Designing a minibinder against ribonuclease VapC

The target is VapC from Pseudomonadota, a ribonuclease of the kind found in bacterial toxin-antitoxin systems. Its site is mostly helical, with a little strand and loop, and mixes leucines and alanines with polar side chains.

Target sequence: MLRYMLDTNICIALLKGRAQKLQNRCNEEAAGLCISSITLYELQTGVEKSRMRVKSQALLHALLANLPVTGFDEAAAVHSGEIRGHLEKQGTPIGPCDTLIAGHARSTGLIIVTDNEKEFRRVDGLIVENWLRV

Starting binder sequence: KKKKKRNFAILSKINEFSEISNDDDTDEILSLIEKLLIKLDPKKVLKKLLKLILKKDDKTFKILAEIIFNILQAKDFDDEFFEMLEKAVKEKQ

Structure prediction before any mutation:
């Protein structure tokens, strides 16, 4: 059963292969992990911009062999729109892709795993963990 | 009986290979690794990949064989693929 959605920055840390504590925690929780298709979009964008495209593509596919991708659907879109509208009215917006990922995690009842706690904690009804600390 | 096992260590192994390799065929090997991961003509791909890695020094061969093993396990490949890898490991010894 899925429990955790990793954000894009956490996936980048995994791809770099230098965050041993993060890697250990991901191995412990492996069956419960996923990413949004929005994160896949961001990671593939990074592959297309990379100076080492062949390596970057191989790393991404190796990551995906261990991380199921959850499709961004109508429920995710509704939650994301509500989050964006609320935060913009408050004058405290977060990044556009972070808004979509937050809405996706909230719509599926998943805990978001990120190193960007301050931004994601602005989202009501979202449980946030940071696996790069402690 | 083998258990499907997710192992994020494969990412570290791919980075390690890329950092130590300075051969002309590094991108070819990485491309074959990708093709194996997406199961694009996997028997032909694995044959070609094993041929290339058998020519490497023992350290590089060991890293690449471990990468291949992790792929076969993570993507739930049939036993014949594991047998192909095992034959290459025995041939290297």
């Amino acid at each position: 059963m899925l429990r955790y959605m990793l954000d894009t920055n956490i996936c980048i840390a995994l791809l770099k292969g230098r965050a041993q504590k993060l890697q250990n925690r991901c191995n412990e929780e492996a069956a419960g992990l996923c990413i949004s298709s929005i994160t896949l979009y961001e990671l593939q964008t990074g592959v297309e911009k990379s100076r080492m495209r062949v390596k970057s593509q191989a790393l991404l596919h190796a990551l995906l062999a261990n991380l199921p991708v959850t499709g961004f659907d109508e429920a995710a879109a509704v939650h994301s729109g509500e989050i964006r509208g609320h935060l913009e009215k408050q004058g405290t917006p977060i990044g556009p892709c972070d808004t979509l990922i937050a809405g996706h995690a909230r719509s599926t009842g998943l805990i978001i795993v990120t190193d960007n706690e301050k931004e994601f904690r602005r989202v009501d009804g979202l449980i946030v963990e940071n696996w790069l600390r402690v | 009986k083998k258990k499907k096992k997710r192992n994020f260590a494969i990412l570290s192994k791919i980075n390690e290979f890329s950092e130590i390799s300075n051969d002309d065929d590094t991108d070819e090997i990485l491309s074959l690794i990708e093709k194996l991961l997406i199961k694009l003509d996997p028997k032909k791909v694995l044959k070609k990949l094993l041929k290339l890695i058998l020519k490497k020094d023992d350290k590089t061969f060991k890293i690449l064989a471990e990468i291949i093993f992790n792929i076969l396990q993570a993507k739930d490949f049939d036993d014949e693929f594991f047998e192909m890898l095992e034959k290459a490991v025995k041939e290297k010894q």

All outcomes here are predictions, drawn from computed structures of the complex rather than from measurements.

The binder has 93 residues. Its Arg6 and Asn7 lie in a loop near target Ala30 and Asn66. Helix 1 follows, with Phe8 and Leu11 against target leucines, while helix 2 runs along the target from Val54 to Ala62 and helix 4 reaches target Ala65. Each mutant carries replacements in the binder and is compared with the parent sequence, meaning the best design so far.

The first mutant, N7Y+S12K+S18Y, is expected to reduce affinity sharply. The tyrosines add packing, Tyr7 against target Ala30 and Asn66 and Tyr18 against target Met52. However, Lys12 only grazes target Gln20, whereas serine hydrogen-bonds to target Gln23 and the Gly17 backbone. Losing those bonds may outweigh the added surface, though the replacements cannot be judged separately.

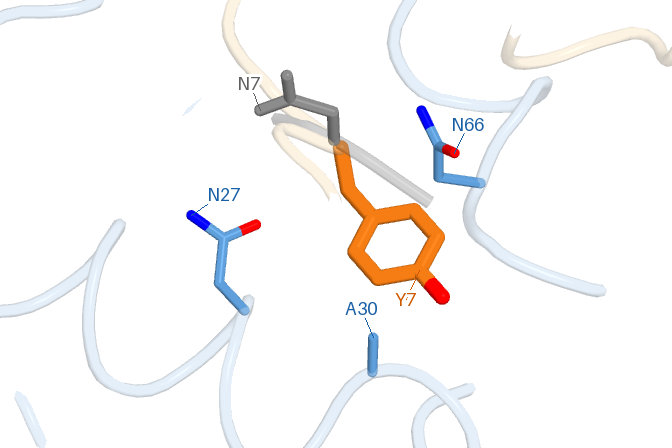
N7Y near target Asn27, Ala30 and Asn66, with the old side chain gray, the new one orange and target residues blue. The close-ups each come from a single predicted structure, whose polar contacts are dashed; only those that persist from model to model count as bonds in the text.

With A9E+I14V, the modelled interaction gets weaker. In helix 1, Glu9 brushes target Gln23 as alanine does, and Val14 still meets target Leu59. Valine is shorter than isoleucine and less suited to a helix, which may matter, but these similar contacts offer no clear explanation.

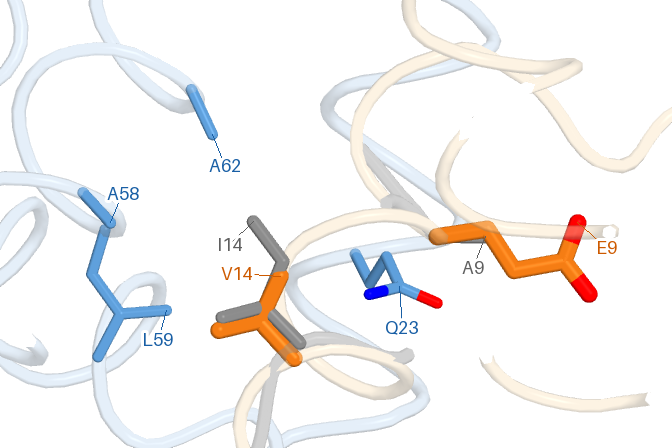
I14V and A9E with target Gln23, Ala58, Leu59 and Ala62.

L11I+A88V leaves predicted affinity about the same, so the parent sequence stays. Ile11 gives up target Leu14 but keeps Leu15, Leu59, Ala62 and Leu63, and position 88 in helix 5 has no steady target contact either way. This greasy patch seems to accept a differently branched hydrophobic side chain.

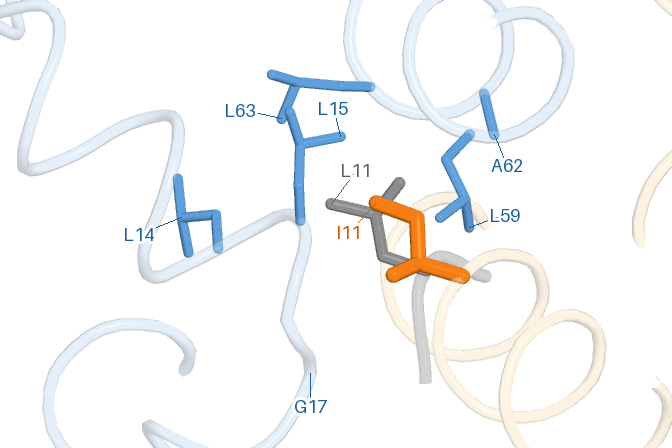
L11I among target Leu14, Leu15, Gly17, Leu59, Ala62 and Leu63.

For R6K+F8L+L37F, the modelled interaction becomes far weaker, and the binder has no reliable placement. In the parent sequence, Arg6 hydrogen-bonds to the target Ala30 backbone, Phe8 sits in a pocket that includes target Leu14, Cys26, Leu33, Leu63 and Leu67, and Leu37 rests on target His61 and Ala62. Disturbing any of these could be responsible.

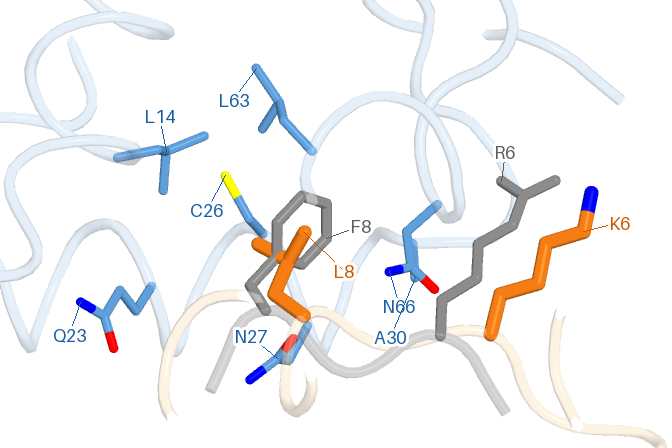
F8L and R6K with target Leu14, Gln23, Cys26, Asn27, Ala30, Leu63 and Asn66.

F8L+L11Q+A74Y is expected to reduce affinity greatly. Again the model is too uncertain for new contacts to be read. The mutant shrinks the pocket residue, puts a polar amide where Leu11 meets target leucines, and adds bulk in helix 4 beside target Ala65. Weakened hydrophobic packing is a plausible cause.

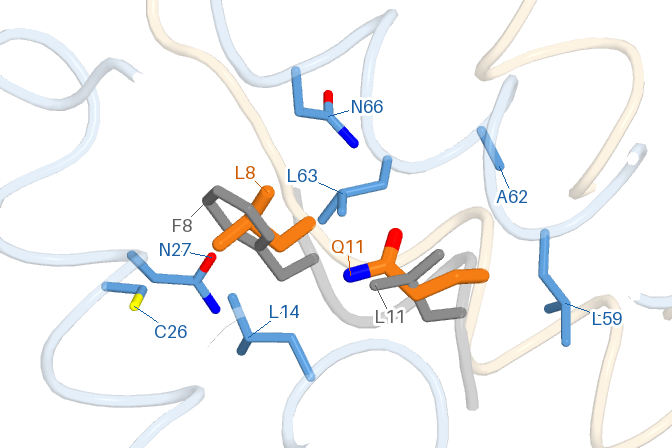
F8L and L11Q with target Leu14, Cys26, Asn27, Leu59, Ala62, Leu63 and Asn66.

A9G+T60I is expected to enhance affinity. Gly9 only skims target Gln23 and Asn27, and position 60 in helix 4 makes no steady target contact before or after. The contacts do not explain the gain, which might come from how the binder folds or seats itself. Both replacements enter the parent sequence.

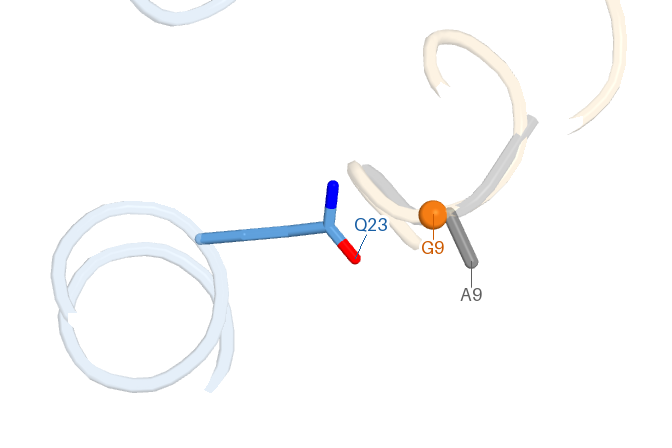
A9G beside target Gln23.

The modelled interaction gets much weaker with F8L+L11Q+S18N. Leu8 still touches target Cys26, Asn66 and Leu67, but lacks the ring's contacts with target Leu14, Leu33 and Leu63. Gln11 trades its hydrophobic packing for a hydrogen bond to target Gln23, while Asn18 stays against target Lys55. A polar bond is probably poor compensation for leaving those leucines uncovered.

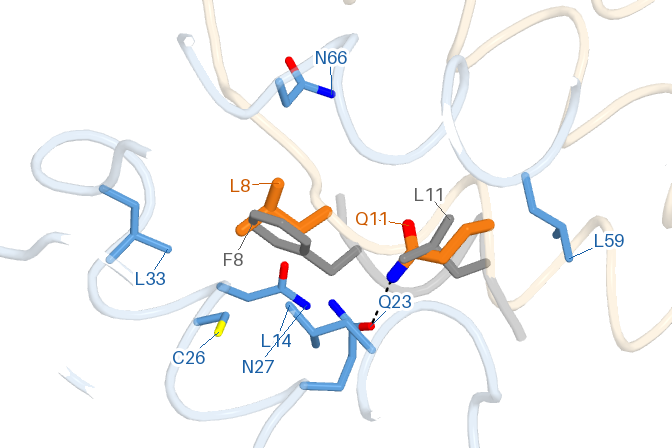
F8L and L11Q with target Leu14, Gln23, Cys26, Asn27, Leu33, Leu59 and Asn66.

F8M+E34D makes little difference to predicted affinity and is not kept. Met8 also misses target Leu14, Leu33 and Leu63, but packs against target Gln23, Cys26, Asn27, Asn66 and Leu67. In helix 2, Asp34 keeps the glutamate's neighbours and hydrogen-bonds to target His61. Thus the ring is not indispensable, perhaps because flexible methionine adapts to the pocket's rim, although Asp34 could be masking a cost.

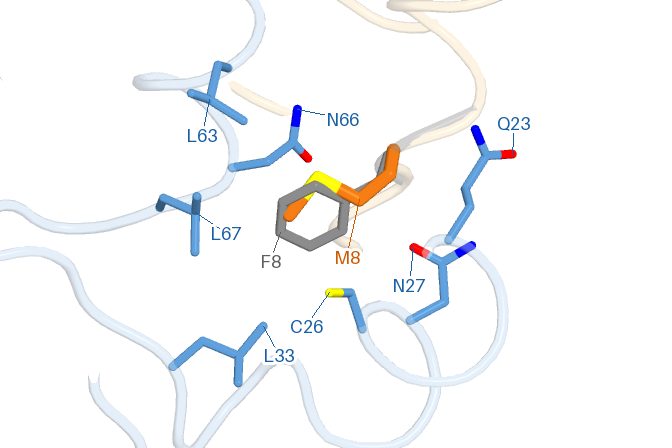
F8M with target Gln23, Cys26, Asn27, Leu33, Leu63, Asn66 and Leu67.

D27E+L30R is expected to reduce affinity severely, and no dependable arrangement of the complex emerges. In the parent sequence, Asp27 of helix 2 only grazes target Val54, while Leu30 lies against target Lys55. Arginine would bring a positive charge next to that lysine, so repulsion is a reasonable guess.

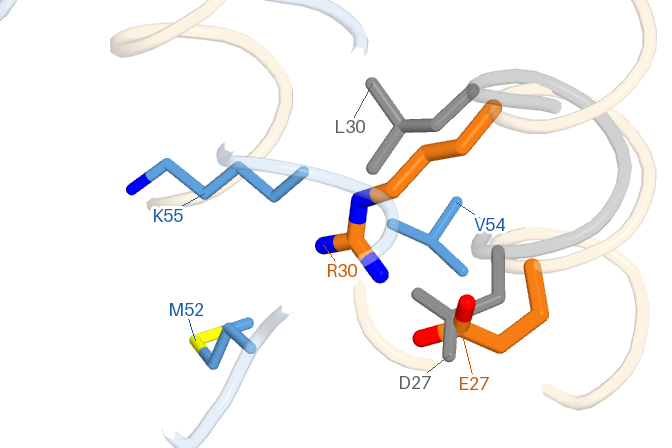
L30R and D27E near target Met52, Val54 and Lys55.

With E34A+F69L+N70L, the modelled interaction gets stronger. Glu34 spreads over target Gln57, Ala58 and His61, whereas Ala34 packs on Ala58 and hydrogen-bonds to His61 through its backbone. A small, helix-friendly residue may let helix 2 settle better. Positions 69 and 70 have no steady target contact, but could contribute through the fold. All three replacements are carried forward.

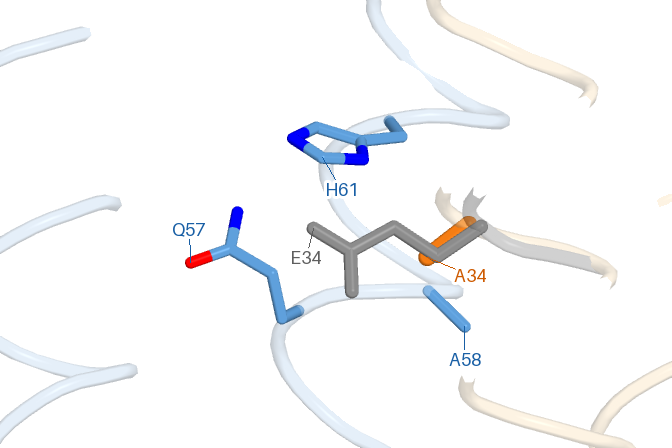
E34A facing target Gln57, Ala58 and His61.

I14T+N15L is expected to reduce affinity substantially. Both new helix 1 side chains still touch target Leu59. Leucine, however, cannot make the hydrogen bonds that Asn15 forms with target Lys55 and the backbone of target Leu15 and Lys16, and binder Ser12 loses its bonds too. This polar network probably helps position the helix, though making residue 14 smaller and more polar may also cost something.

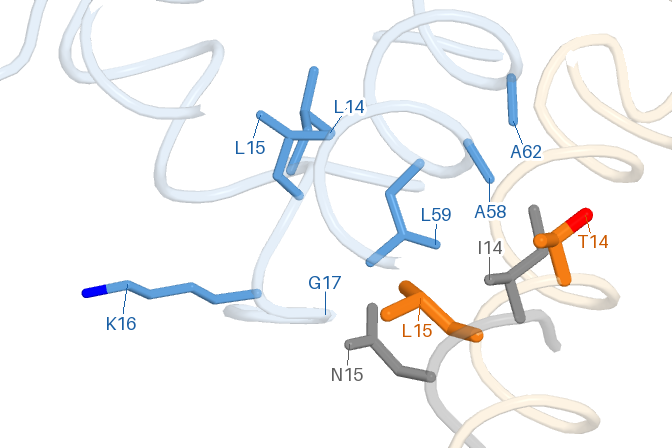
N15L and I14T with target Leu14, Leu15, Lys16, Gly17, Ala58, Leu59 and Ala62.

L37A+I38Q+E66D is expected to enhance affinity. Ala37 gives up target Ala62 but stays against target His61, as does Gln38, and binder position 66 has no steady target contact. Elsewhere, binder Leu30 gains target Ala58, Ala74 gains target Ala65, and Asn7 hydrogen-bonds to target Asn27. Less bulk on helix 2 may allow a closer fit, although no replacement is isolated. This mutant becomes the parent sequence.

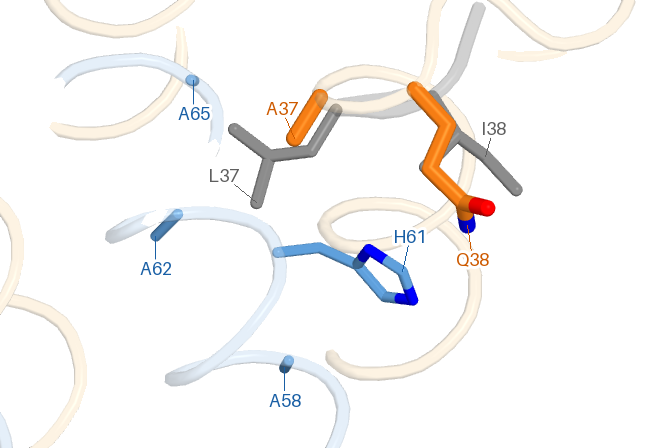
L37A and I38Q with target Ala58, His61, Ala62 and Ala65.

R6K+G9E+A37I makes the modelled interaction far weaker. Arg6 packs on target Ala30, Asn66 and Pro68 and bonds to the Ala30 backbone, but Lys6 merely brushes target Asn27, so positive charge alone does not seem to preserve these contacts. Glu9 has no steady partner. Ile37 reaches target Ala62 while binder Ala74 loses target Ala65, suggesting that bulk may also unseat the binder.

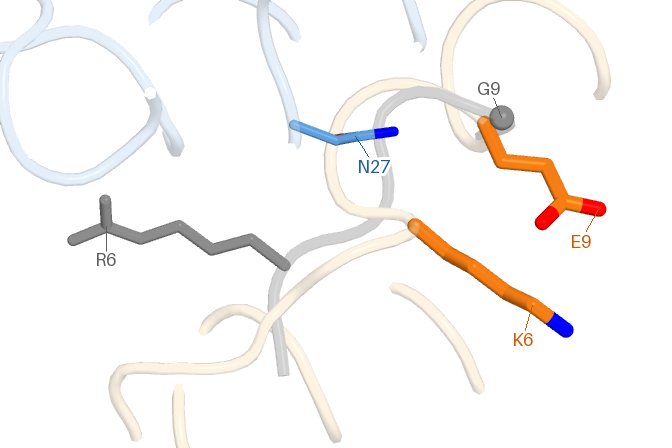
R6K and G9E near target Asn27, with the old binder laid onto the new pose.

A large drop in affinity is predicted for R6Q+F8L+A37G. Gln6 moves its hydrogen bond from the target Ala30 backbone to that of Asn66 and loses target Pro68. Leu8 no longer meets target Leu33, Leu63 or Leu67. Gly37 loses target His61 and may loosen helix 2. Every leucine mutant at position 8 so far fares badly, though always alongside other replacements.

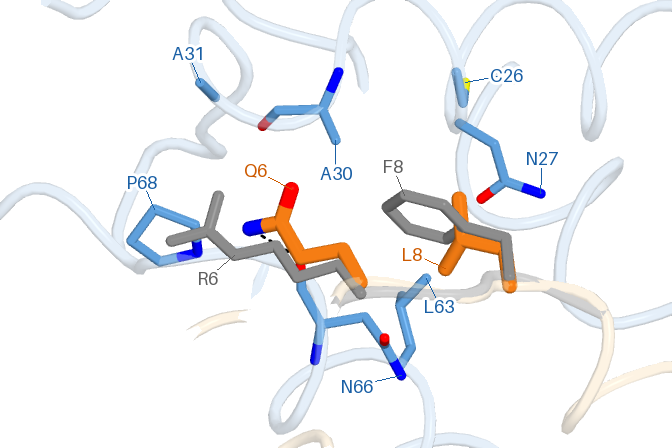
F8L and R6Q with target Cys26, Asn27, Ala30, Ala31, Leu63, Asn66 and Pro68.

Under A34E+A37L, which restores two starting residues, the modelled interaction gets weaker. Glu34 regains target Gln57 and a hydrogen bond to target His61, and Leu37 regains target Ala62. Yet binder Leu30 loses target Ala58, and Ala74 loses target Ala65. At least one alanine therefore appears useful, perhaps because larger side chains hold the surfaces apart.

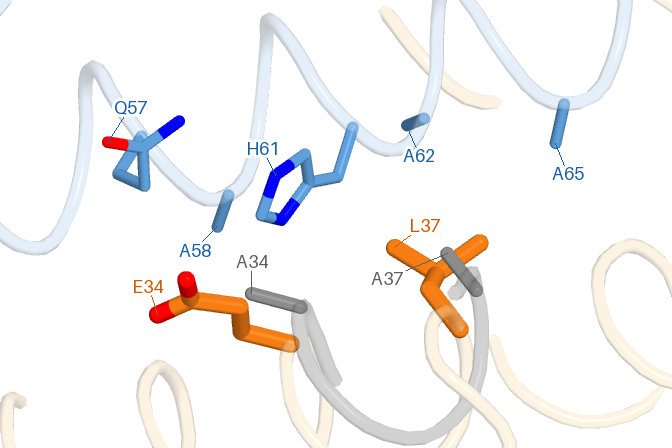
A34E and A37L with target Gln57, Ala58, His61, Ala62 and Ala65.

I10H+S31G+Q38M is expected to reduce affinity by a wide margin. His10 keeps the isoleucine's contact with target Ala62 and adds a bond to its backbone. Gly31 loses a faint contact with target Val54, and Met38 stays on target His61. These modest shifts do not account for the loss, though partly burying a polar ring or putting glycine in helix 2 could be costly.

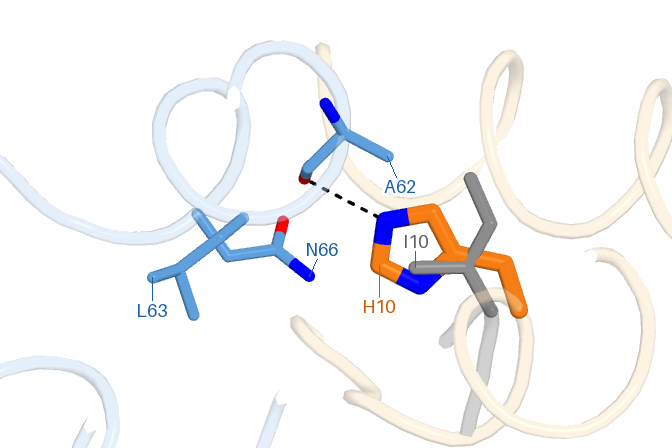
I10H near target Ala62, Leu63 and Asn66.

The modelled interaction also weakens greatly with Q38E+A74L+K75R. Glu38 remains on target His61 and Arg75 on target Ala65, while Leu74 extends from target Ala65 to Asn66. Crowding by the leucine, or the cost of shielding a new charge from water, may be at work, but the contacts do not settle the matter.

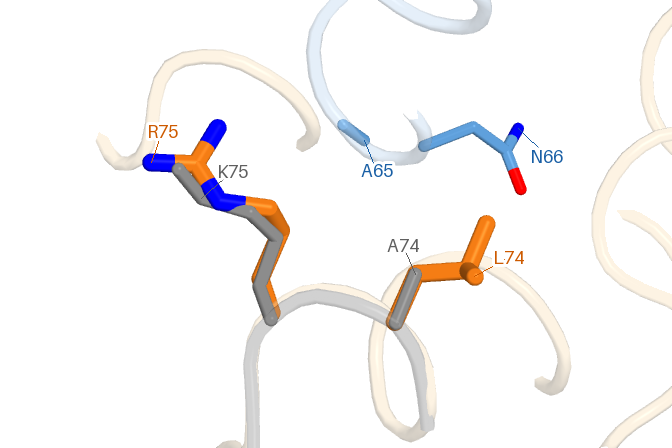
A74L and K75R beside target Ala65 and Asn66.

S12D+K75R leaves the modelled interaction essentially unchanged and is set aside. Asp12 loses the serine's bond to the target Gly17 backbone but keeps a bond to target Gln23, which Lys12 in the first mutant lacks. Arg75 meets target Ala65 as lysine does. Its apparent tolerance here points to Q38E or A74L as the likelier trouble in the previous mutant.

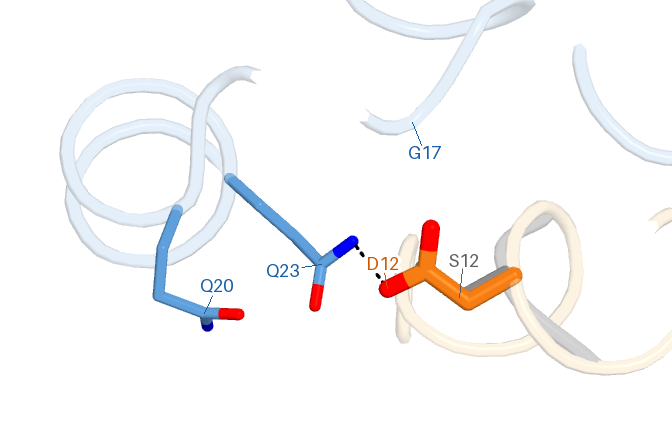
S12D with target Gly17, Gln20 and Gln23.

L30Y+K87D is expected to leave affinity much as it is. Tyr30 keeps target Lys55 and Ala58 and adds Val54, while position 87 has no steady target contact. Position 30 seems to have room for a large uncharged side chain, with no evident benefit. The parent sequence is retained.

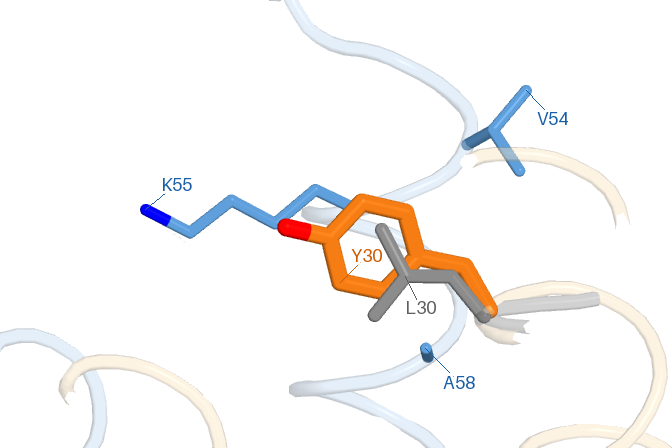
L30Y against target Val54, Lys55 and Ala58.

The best design overall thus combines A9G+T60I, E34A+F69L+N70L and L37A+I38Q+E66D. Its interface is modelled with confidence, and its predicted affinity is far higher than that of the starting binder.

Final binder sequence: KKKKKRNFGILSKINEFSEISNDDDTDEILSLIAKLAQKLDPKKVLKKLLKLILKKDDKIFKILADIILLILQAKDFDDEFFEMLEKAVKEKQ

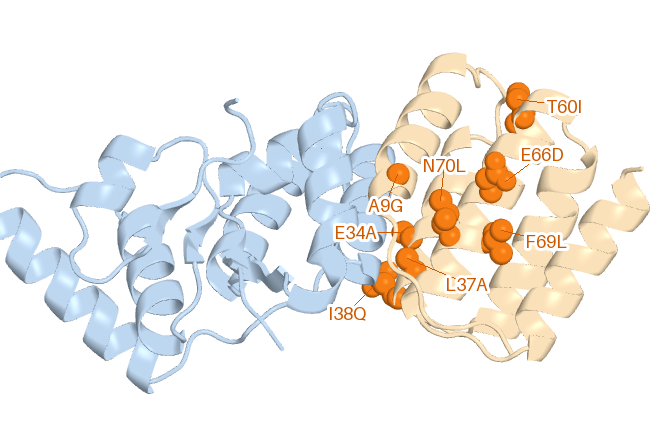
The whole final complex, with the target pale blue, the binder pale orange and side chains that differ from the start as orange spheres.

Since the replacements come in groups, the lessons for single positions are inferences. The predictions favor a hydrophobic anchor on binder helix 1: phenylalanine, or possibly methionine, at position 8 by target Cys26 and Leu67, and leucine or isoleucine at position 11 against target Leu15, Leu59 and Leu63. Isoleucines at binder positions 10 and 14 flank this anchor. Around it, the models favor hydrogen bonding by Arg6 to the target Ala30 backbone, by serine or aspartate at position 12 to target Gln23, and by Asn15 to target Lys55 and the Leu15 backbone.

Along target Lys55 to Ala65, the predictions favor a close fit, with leucine or tyrosine at binder position 30, alanines at 34, 37 and 74, and glutamine at 38. They argue against leucine at binder position 8, glutamine at 11, loss of Arg6 or Asn15, arginine at 30, and either glycine or a bulky side chain at 37.